The target is a TITAN-like protein from Lamiales.

Target sequence: MADQFQKKRPNPNNNKNAKKKNSEQHEFEFCQVCKLNHNKGRRHIYFPSHKNSLSSLLMRFQSKLSDVKFFVKTPIILRPEHADRSCLWCIFCDCDILELDSTFACGNAIRHLASEEHWKRVKGFMWKHGGEKDRVDSFRISEADFAKVNFELRS

Starting binder: MSDDEELFYEFLESVLSGDSKKAISLIKEYRRKHGPKPKPASPADEQSVLNSAAEGIAAAFAELVAEGKSEEEAAAVLFAYFRLLMGEDR

Predicted starting complex, target first:
Amino acid sequence: MADQFQKKRPNPNNNKNAKKKNSEQHEFEFCQVCKLNHNKGRRHIYFPSHKNSLSSLLMRFQSKLSDVKFFVKTPIILRPEHADRSCLWCIFCDCDILELDSTFACGNAIRHLASEEHWKRVKGFMWKHGGEKDRVDSFRISEADFAKVNFELRS
Amino acid sequence: MSDDEELFYEFLESVLSGDSKKAISLIKEYRRKHGPKPKPASPADEQSVLNSAAEGIAAAFAELVAEGKSEEEAAAVLFAYFRLLMGEDR
Repeated sequence: MADQFQKKRPNPNNNKNAKKKNSEQHEFEFCQVCKLNHNKGRRHIYFPSHKNSLSSLLMRFQSKLSDVKFFVKTPIILRPEHADRSCLWCIFCDCDILELDSTFACGNAIRHLASEEHWKRVKGFMWKHGGEKDRVDSFRISEADFAKVNFELRS
Repeated sequence: MSDDEELFYEFLESVLSGDSKKAISLIKEYRRKHGPKPKPASPADEQSVLNSAAEGIAAAFAELVAEGKSEEEAAAVLFAYFRLLMGEDR
């Protein structure tokens, strides 16, 4: 929804005004955290509404991660007839993780949450949206926990 | 949240006692409380899925306890499995 409705700014380069206090107005962009379009550039992340939305999203993700961690500690076989109902949306990577080919509940989700790519995406997401960088490990599965599950899932 | 846990433990008791009618009723109450959630595109019979979940939970609970897990640990992981099947929270 972003770029097919683009409007031209009438006046060329002019400049700056400045505005400029600092936030020059820019094209509208969609924020996945707030689920709104805005034209405030990076200053958007300091708005209370953005901070509240981010906190809510991170809390909901931690709740899902907590559920997934039960399966790290206690592997449960995923019944084939349940596989198409099992899906985790990862907001950090913007992807759905499906379990259609999994033997264990959340097997693919656990691998994703332990992966280096997910770790890098959590770091980038926290920087982009103003999250605390020292909480990055709170949104992933540790190598120690993954090693336990990886041993069980290898066969 | 504690209300959700109470509902699940009542469901688990129903499954373990063989009261499938009550178990199904409690699942429907849980779904109504949390609102409709998108499901995978599969057209699976919803009643069949609920029955399969109840059977799987009962069997898994007995196995976990036989392995030495406490009933609280077994219930917690099976509650997570139940939430997985119900599509909670996308």

All the structures and binding outcomes here come from computation, and none has been measured.

## K39Q+R83L

The binder's K39, in a loop, has no lasting target contact, while its R83, in helix 4, forms a salt bridge with target D67. What happens with K39Q+R83L?

Predicted affinity falls, and the mutant cannot be placed reliably on the target. Leucine cannot pair with aspartate's negative charge, so losing the bridge is the likely cause, though K39Q may contribute.

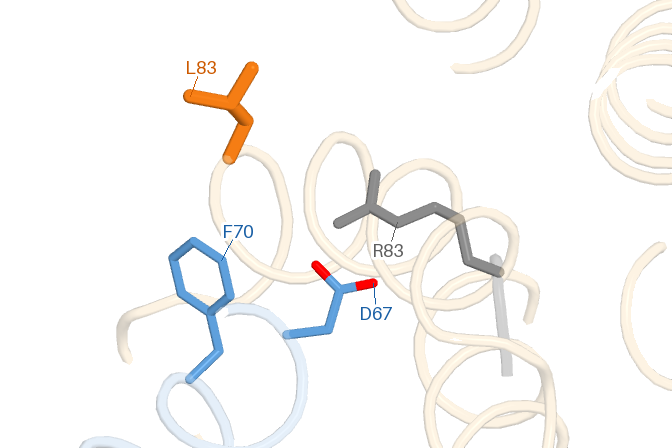
R83L is overlaid on the earlier pose near target D67 and F70, with the old side chain gray, the new one orange and target residues blue. The close-ups each come from a single predicted structure, whose polar contacts are dashed; the description keeps to bonds found in a majority of the models.

## V49D+E55D

In the binder's helix 3, V49 rests against target R85 and E55 grazes target R79. How do two aspartates fare here?

V49D+E55D scores below the starting design, and its binding position is uncertain. Aspartate might seem a natural partner for arginine, but valine may be using the nonpolar stem of that side chain, which suits a charge poorly. The two edits cannot be judged separately.

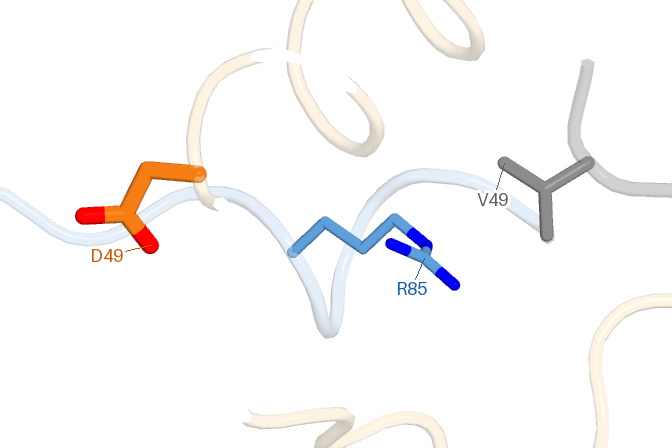
V49D is overlaid on the earlier pose beside target R85.

## V77I

The binder's V77, in helix 4, nestles among target F70, F71, T74 and I76. What does V77I, which adds a single carbon, do?

The modelled interaction gets weaker, and no dependable arrangement emerges. Isoleucine is hydrophobic and branched like valine, so the likely problem is size: this patch may have no room to spare.

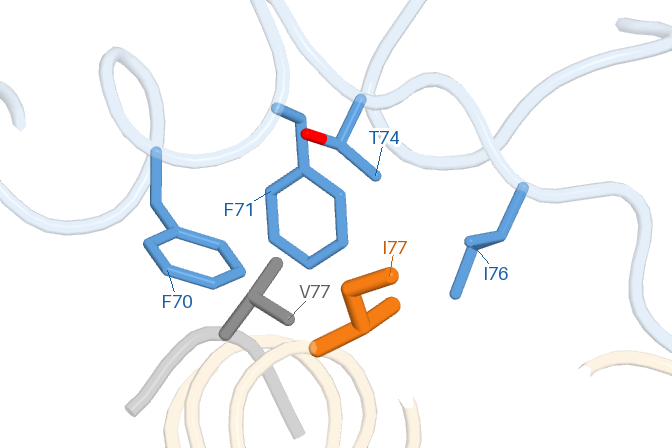
V77I is shown with target F70, F71, T74 and I76.

## A53R+D89E

The binder's A53, in helix 3, only brushes target H82, and its loop residue D89 has no stable contact. What comes of A53R+D89E?

The pair is computed to be unfavorable, with the binder's placement in doubt. Arginine is the more drastic change and could crowd target H82 or repel nearby R79, but this mutant alone cannot assign the cause.

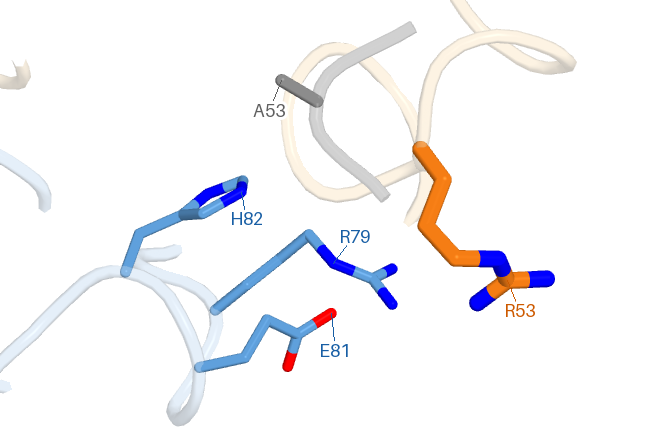
A53R is shown with target R79, E81 and H82.

## A76R+R83H

In the binder's helix 4, A76 lies against target F70 and R83 pairs with target D67. How does A76R+R83H compare with the start?

It is expected to reduce affinity, and it yields no trustworthy pose. Histidine is shorter than arginine and mostly uncharged, so like leucine it probably gives up the salt bridge. A bulky arginine beside target F70 could also interfere.

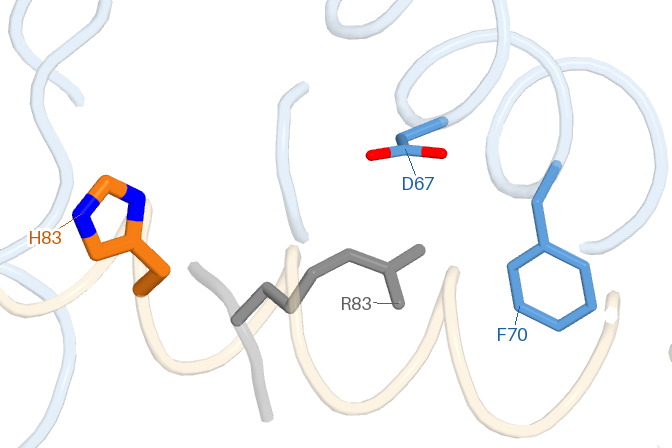
R83H is shown with target D67 and F70.

## V77L+Y81R

The binder's V77 sits in the patch around target F71. One turn along, its Y81 touches target F71, I76, H82 and A105 and hydrogen-bonds to H82. What is the effect of V77L+Y81R?

Predicted affinity drops, and the complex is too uncertain to read contacts from. Leucine may overfill the space, as isoleucine seemed to, while arginine trades an aromatic ring for a charge in mostly nonpolar surroundings. Either could be responsible. The starting design remains the best design so far.

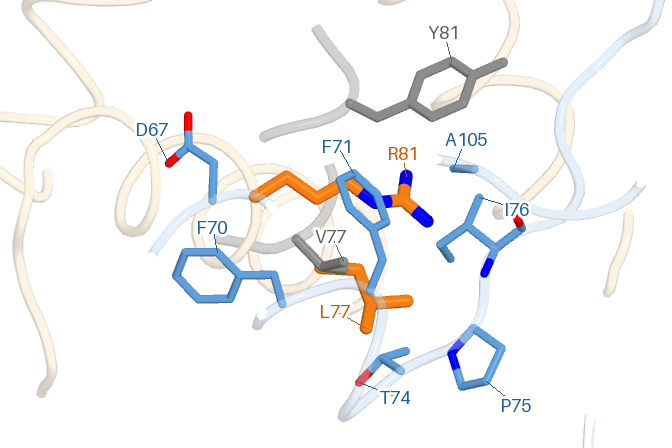
V77L+Y81R is overlaid on the earlier pose with target D67, F70, F71, T74, P75, I76 and A105.

## S48A

The binder's S48, in helix 3, makes no regular contact with the target. Does S48A matter?

The mutant scores above the start and becomes the best design so far. Alanine makes no regular contact either. It favors helices more than serine does, so it may steady the helix that presents binder V49 to the target.

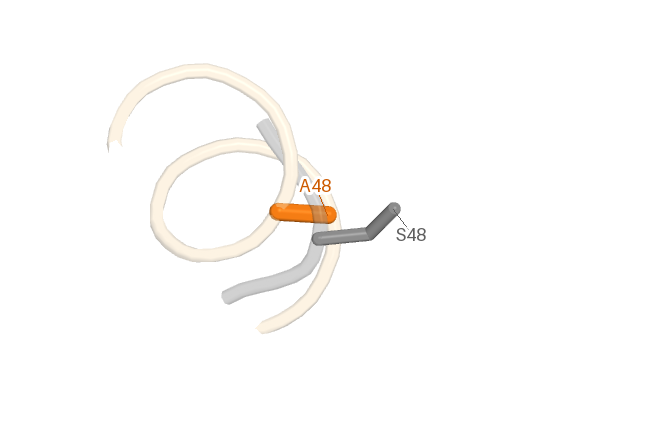
S48A is shown, with no target residue close enough to draw.

## D89E

In the best design so far, the binder's D89 has a backbone hydrogen bond with target K64. What does D89E do by itself?

Predicted affinity is about the same, and the edit is not kept. Glutamate has no persistent contact, so that bond seems to count for little. This also suggests that A53R caused the earlier decline with A53R+D89E, although that mutant lacked S48A.

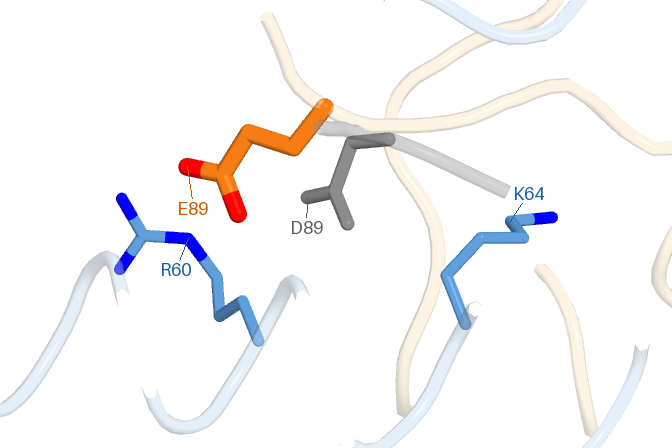
D89E is shown with target R60 and K64.

## E29R+P40K

Neither the binder's E29, in helix 2, nor its P40, in a loop, holds a contact with the target. What follows when E29R+P40K makes both positive?

The modelled interaction gets stronger, and both edits are carried forward. Neither new side chain settles against the target, so contacts do not explain the gain. Altered overall charge or loop shape might, and the credit belongs to the pair.

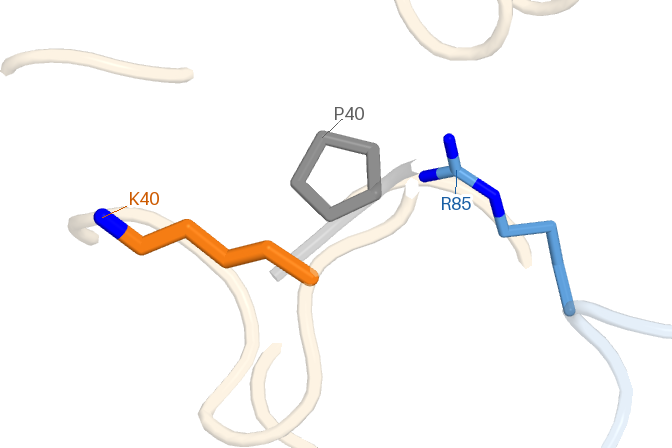
P40K is shown with target R85.

## E73K+L85K

In the binder's helix 4, E73 has no consistent target partner and L85 leans on target H82. How do two lysines fare here?

E73K+L85K scores far below the best design so far and has no well-defined position on the target. Lysine at 85 replaces a hydrophobic contact with a positive charge close to target R85. That is a plausible cause, though E73K is not tested alone.

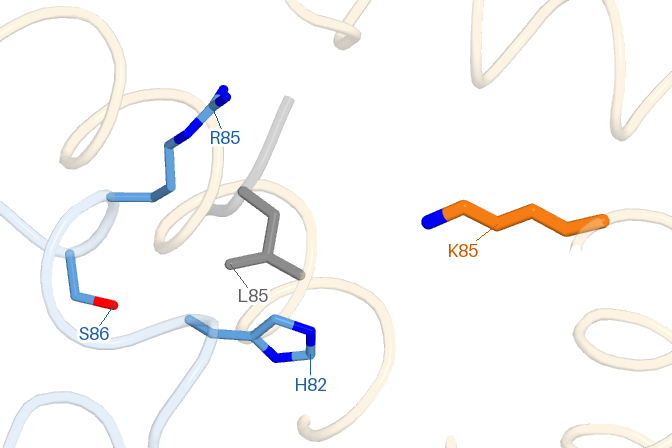
L85K is overlaid on the earlier pose with target H82, R85 and S86.

## V15A

The binder's V15, in helix 1, keeps no contact with the target. What does trimming it with V15A do?

Predicted affinity rises sharply, giving a new best design so far. Alanine also stays clear of the target, but contacts change elsewhere. Binder A53 gains a backbone hydrogen bond with target H82, binder E63 forms a salt bridge with target R79, and binder L84 meets target K64.

Meanwhile, binder S52 loses its hydrogen bond to target E81, and binder A80 and Y81 lose contact with target F71 and L78, respectively. The smaller side chain may let the binder's helices settle differently against the target.

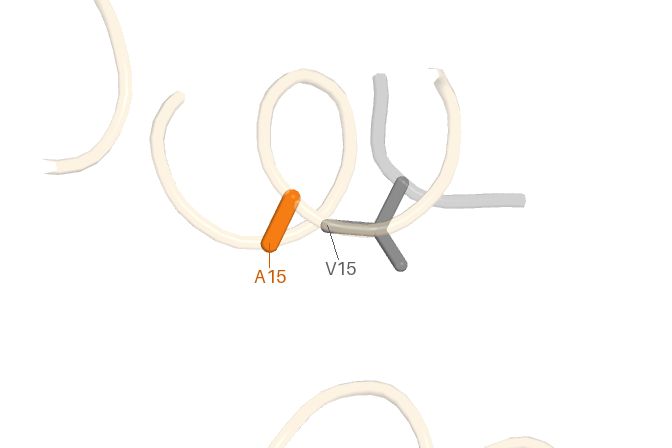
V15A is shown, with no target residue near enough to draw.

## V77I in the V15A background

The binder's V77 still contacts target F70, F71, T74 and I76. How does V77I fare in this design?

It is computed to be strongly unfavorable. Isoleucine keeps target F71, T74 and I76 but loses F70. Binder Y81 regains target L78, while binder L84 and E88 both part from target K64. The extra bulk probably nudges helix 4 out of place, consistent with both earlier enlargements of V77.

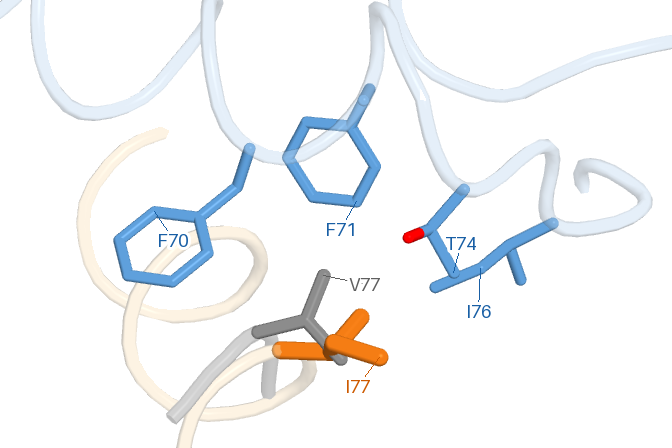
V77I is shown among target F70, F71, T74 and I76.

## P36V+E55Q

The binder's P36 lies in a loop and its E55 in helix 3, and neither now has a lasting target contact. What does P36V+E55Q bring?

It is expected to enhance affinity, and it becomes the best design so far. Neither new residue engages the target steadily, leaving the cause unclear. Removing proline frees the loop's backbone and glutamine removes a negative charge, but their effects cannot be separated.

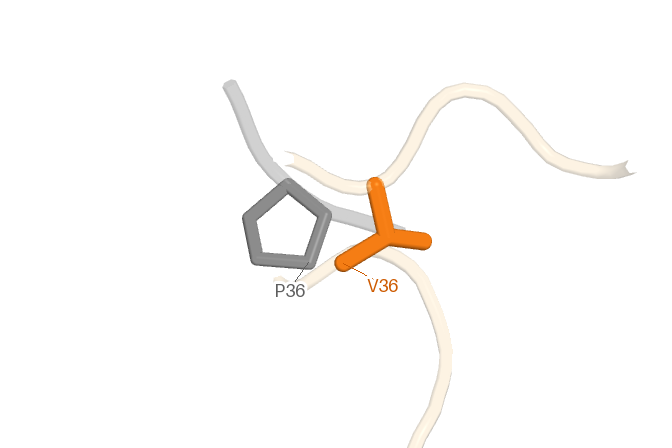
P36V is shown, with no target residue within drawing range.

## L64F

The binder's L64, in helix 3, sits against target I76. What happens when L64F puts an aromatic ring there?

The modelled interaction gets much weaker. Phenylalanine still touches target I76, binder Y81 gains a hydrogen bond to target H82, and binder L84 reaches target F71. These contacts do not account for the decline. The broad, rigid ring may simply fit less well than leucine.

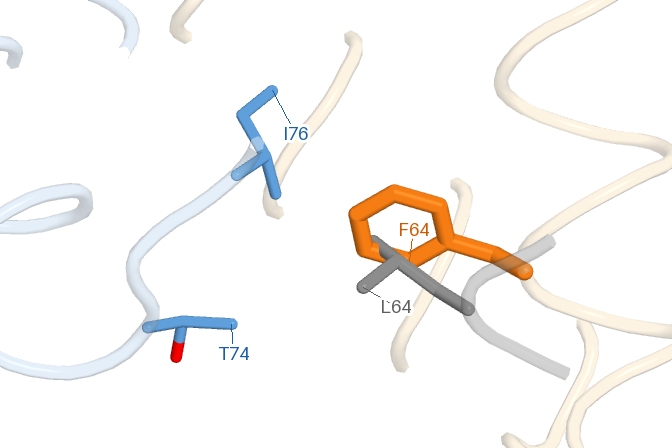
L64F is shown with target T74 and I76.

## E63K+L85W

The binder's E63 forms a salt bridge with target R79, and its L85 now contacts target H82 and R85. What is the result of E63K+L85W?

The mutant scores below the best design so far, and the binder shifts on the target. Lysine loses the bridge, while tryptophan spreads over target P80, H82, R85, C87 and E99. Binder Y81 picks up target L78, but binder V49, A53 and V77 lose their links to target R85, H82 and F70, respectively. Charge reversal, displacement by the large ring, or both could outweigh the added contacts.

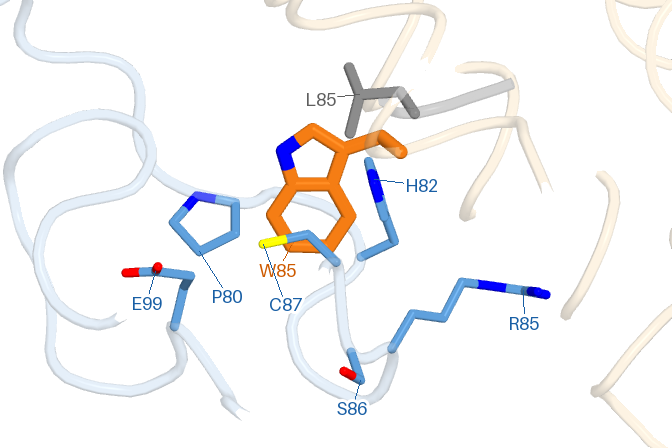
L85W is shown with target P80, H82, R85, S86, C87 and E99.

## L85S+D89N

The binder's L85 rests on target H82 and R85, and its D89 lightly touches target K64 and W89. How does the polar pair L85S+D89N compare?

Predicted affinity falls steeply, and the edits are not kept. Serine holds no contact, while asparagine hydrogen-bonds to target S86 and, backbone to backbone, to target W89. Binder Y81 gains target L78, but binder V49 loses target R85 and binder V77 loses target F70. The new bonds probably cannot replace leucine's packing, though neither edit is isolated.

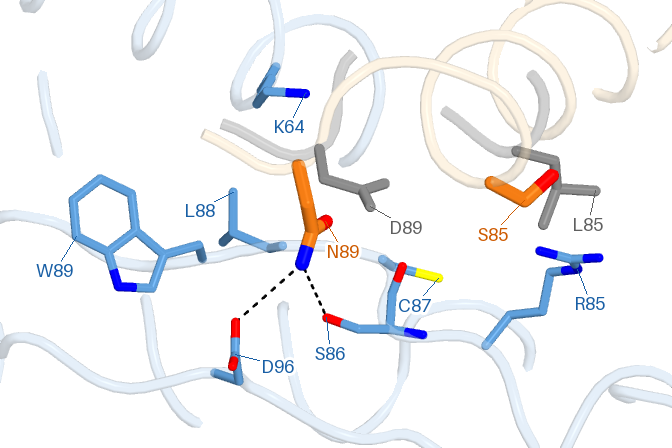
L85S+D89N is shown with target K64, R85, S86, C87, L88, W89 and D96.

## What this target wants from a binder

The best design overall carries V15A+E29R+P36V+P40K+S48A+E55Q. It scores far above the start, and its interface is modelled with confidence.

Final binder: MSDDEELFYEFLESALSGDSKKAISLIKRYRRKHGVKPKKASPADEQAVLNSAAQGIAAAFAELVAEGKSEEEAAAVLFAYFRLLMGEDR

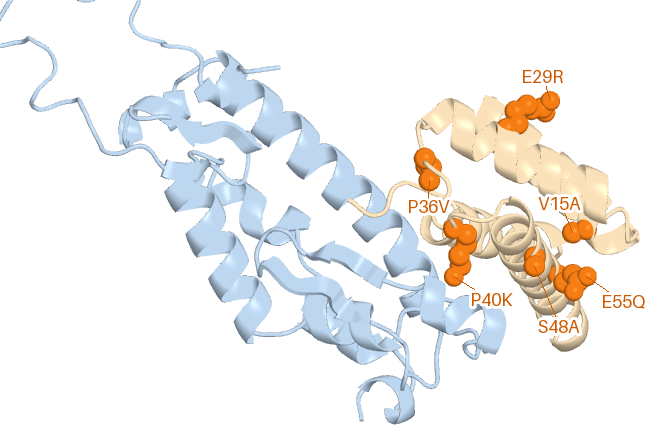
The final complex shows the target in pale blue, the binder in pale orange and the side chains that differ from the start as orange spheres.

The predictions favor a closely fitted, largely hydrophobic face on the binder's helices 3 and 4. Position 77 suits valine, against target F70, F71, T74 and I76, and position 64 suits leucine, against target I76. The design also keeps tyrosine at 81 for target F71, H82 and A105, leucine at 85 for target H82 and R85, valine at 49 for target R85, and a small alanine at 53 beside target H82. Evidence for those four comes from paired edits. Binder A80 and L84, both untested, complete the packing near target D67.

Around this face, the predictions favor complementary charges: binder R83 with target D67 and binder E63 with target R79, again judged from paired edits. Binder R90 pairs with target D96 and rests on target W89, but is never varied.

The edits to avoid are those that enlarge binder positions 64 or 77 and, less certainly, those that break salt bridges or put charged, polar or oversized side chains in the packed positions. Every predicted gain comes from residues without steady target contacts, the largest from V15A, so the predictions favor preserving the contact face and adjusting the structure that supports it.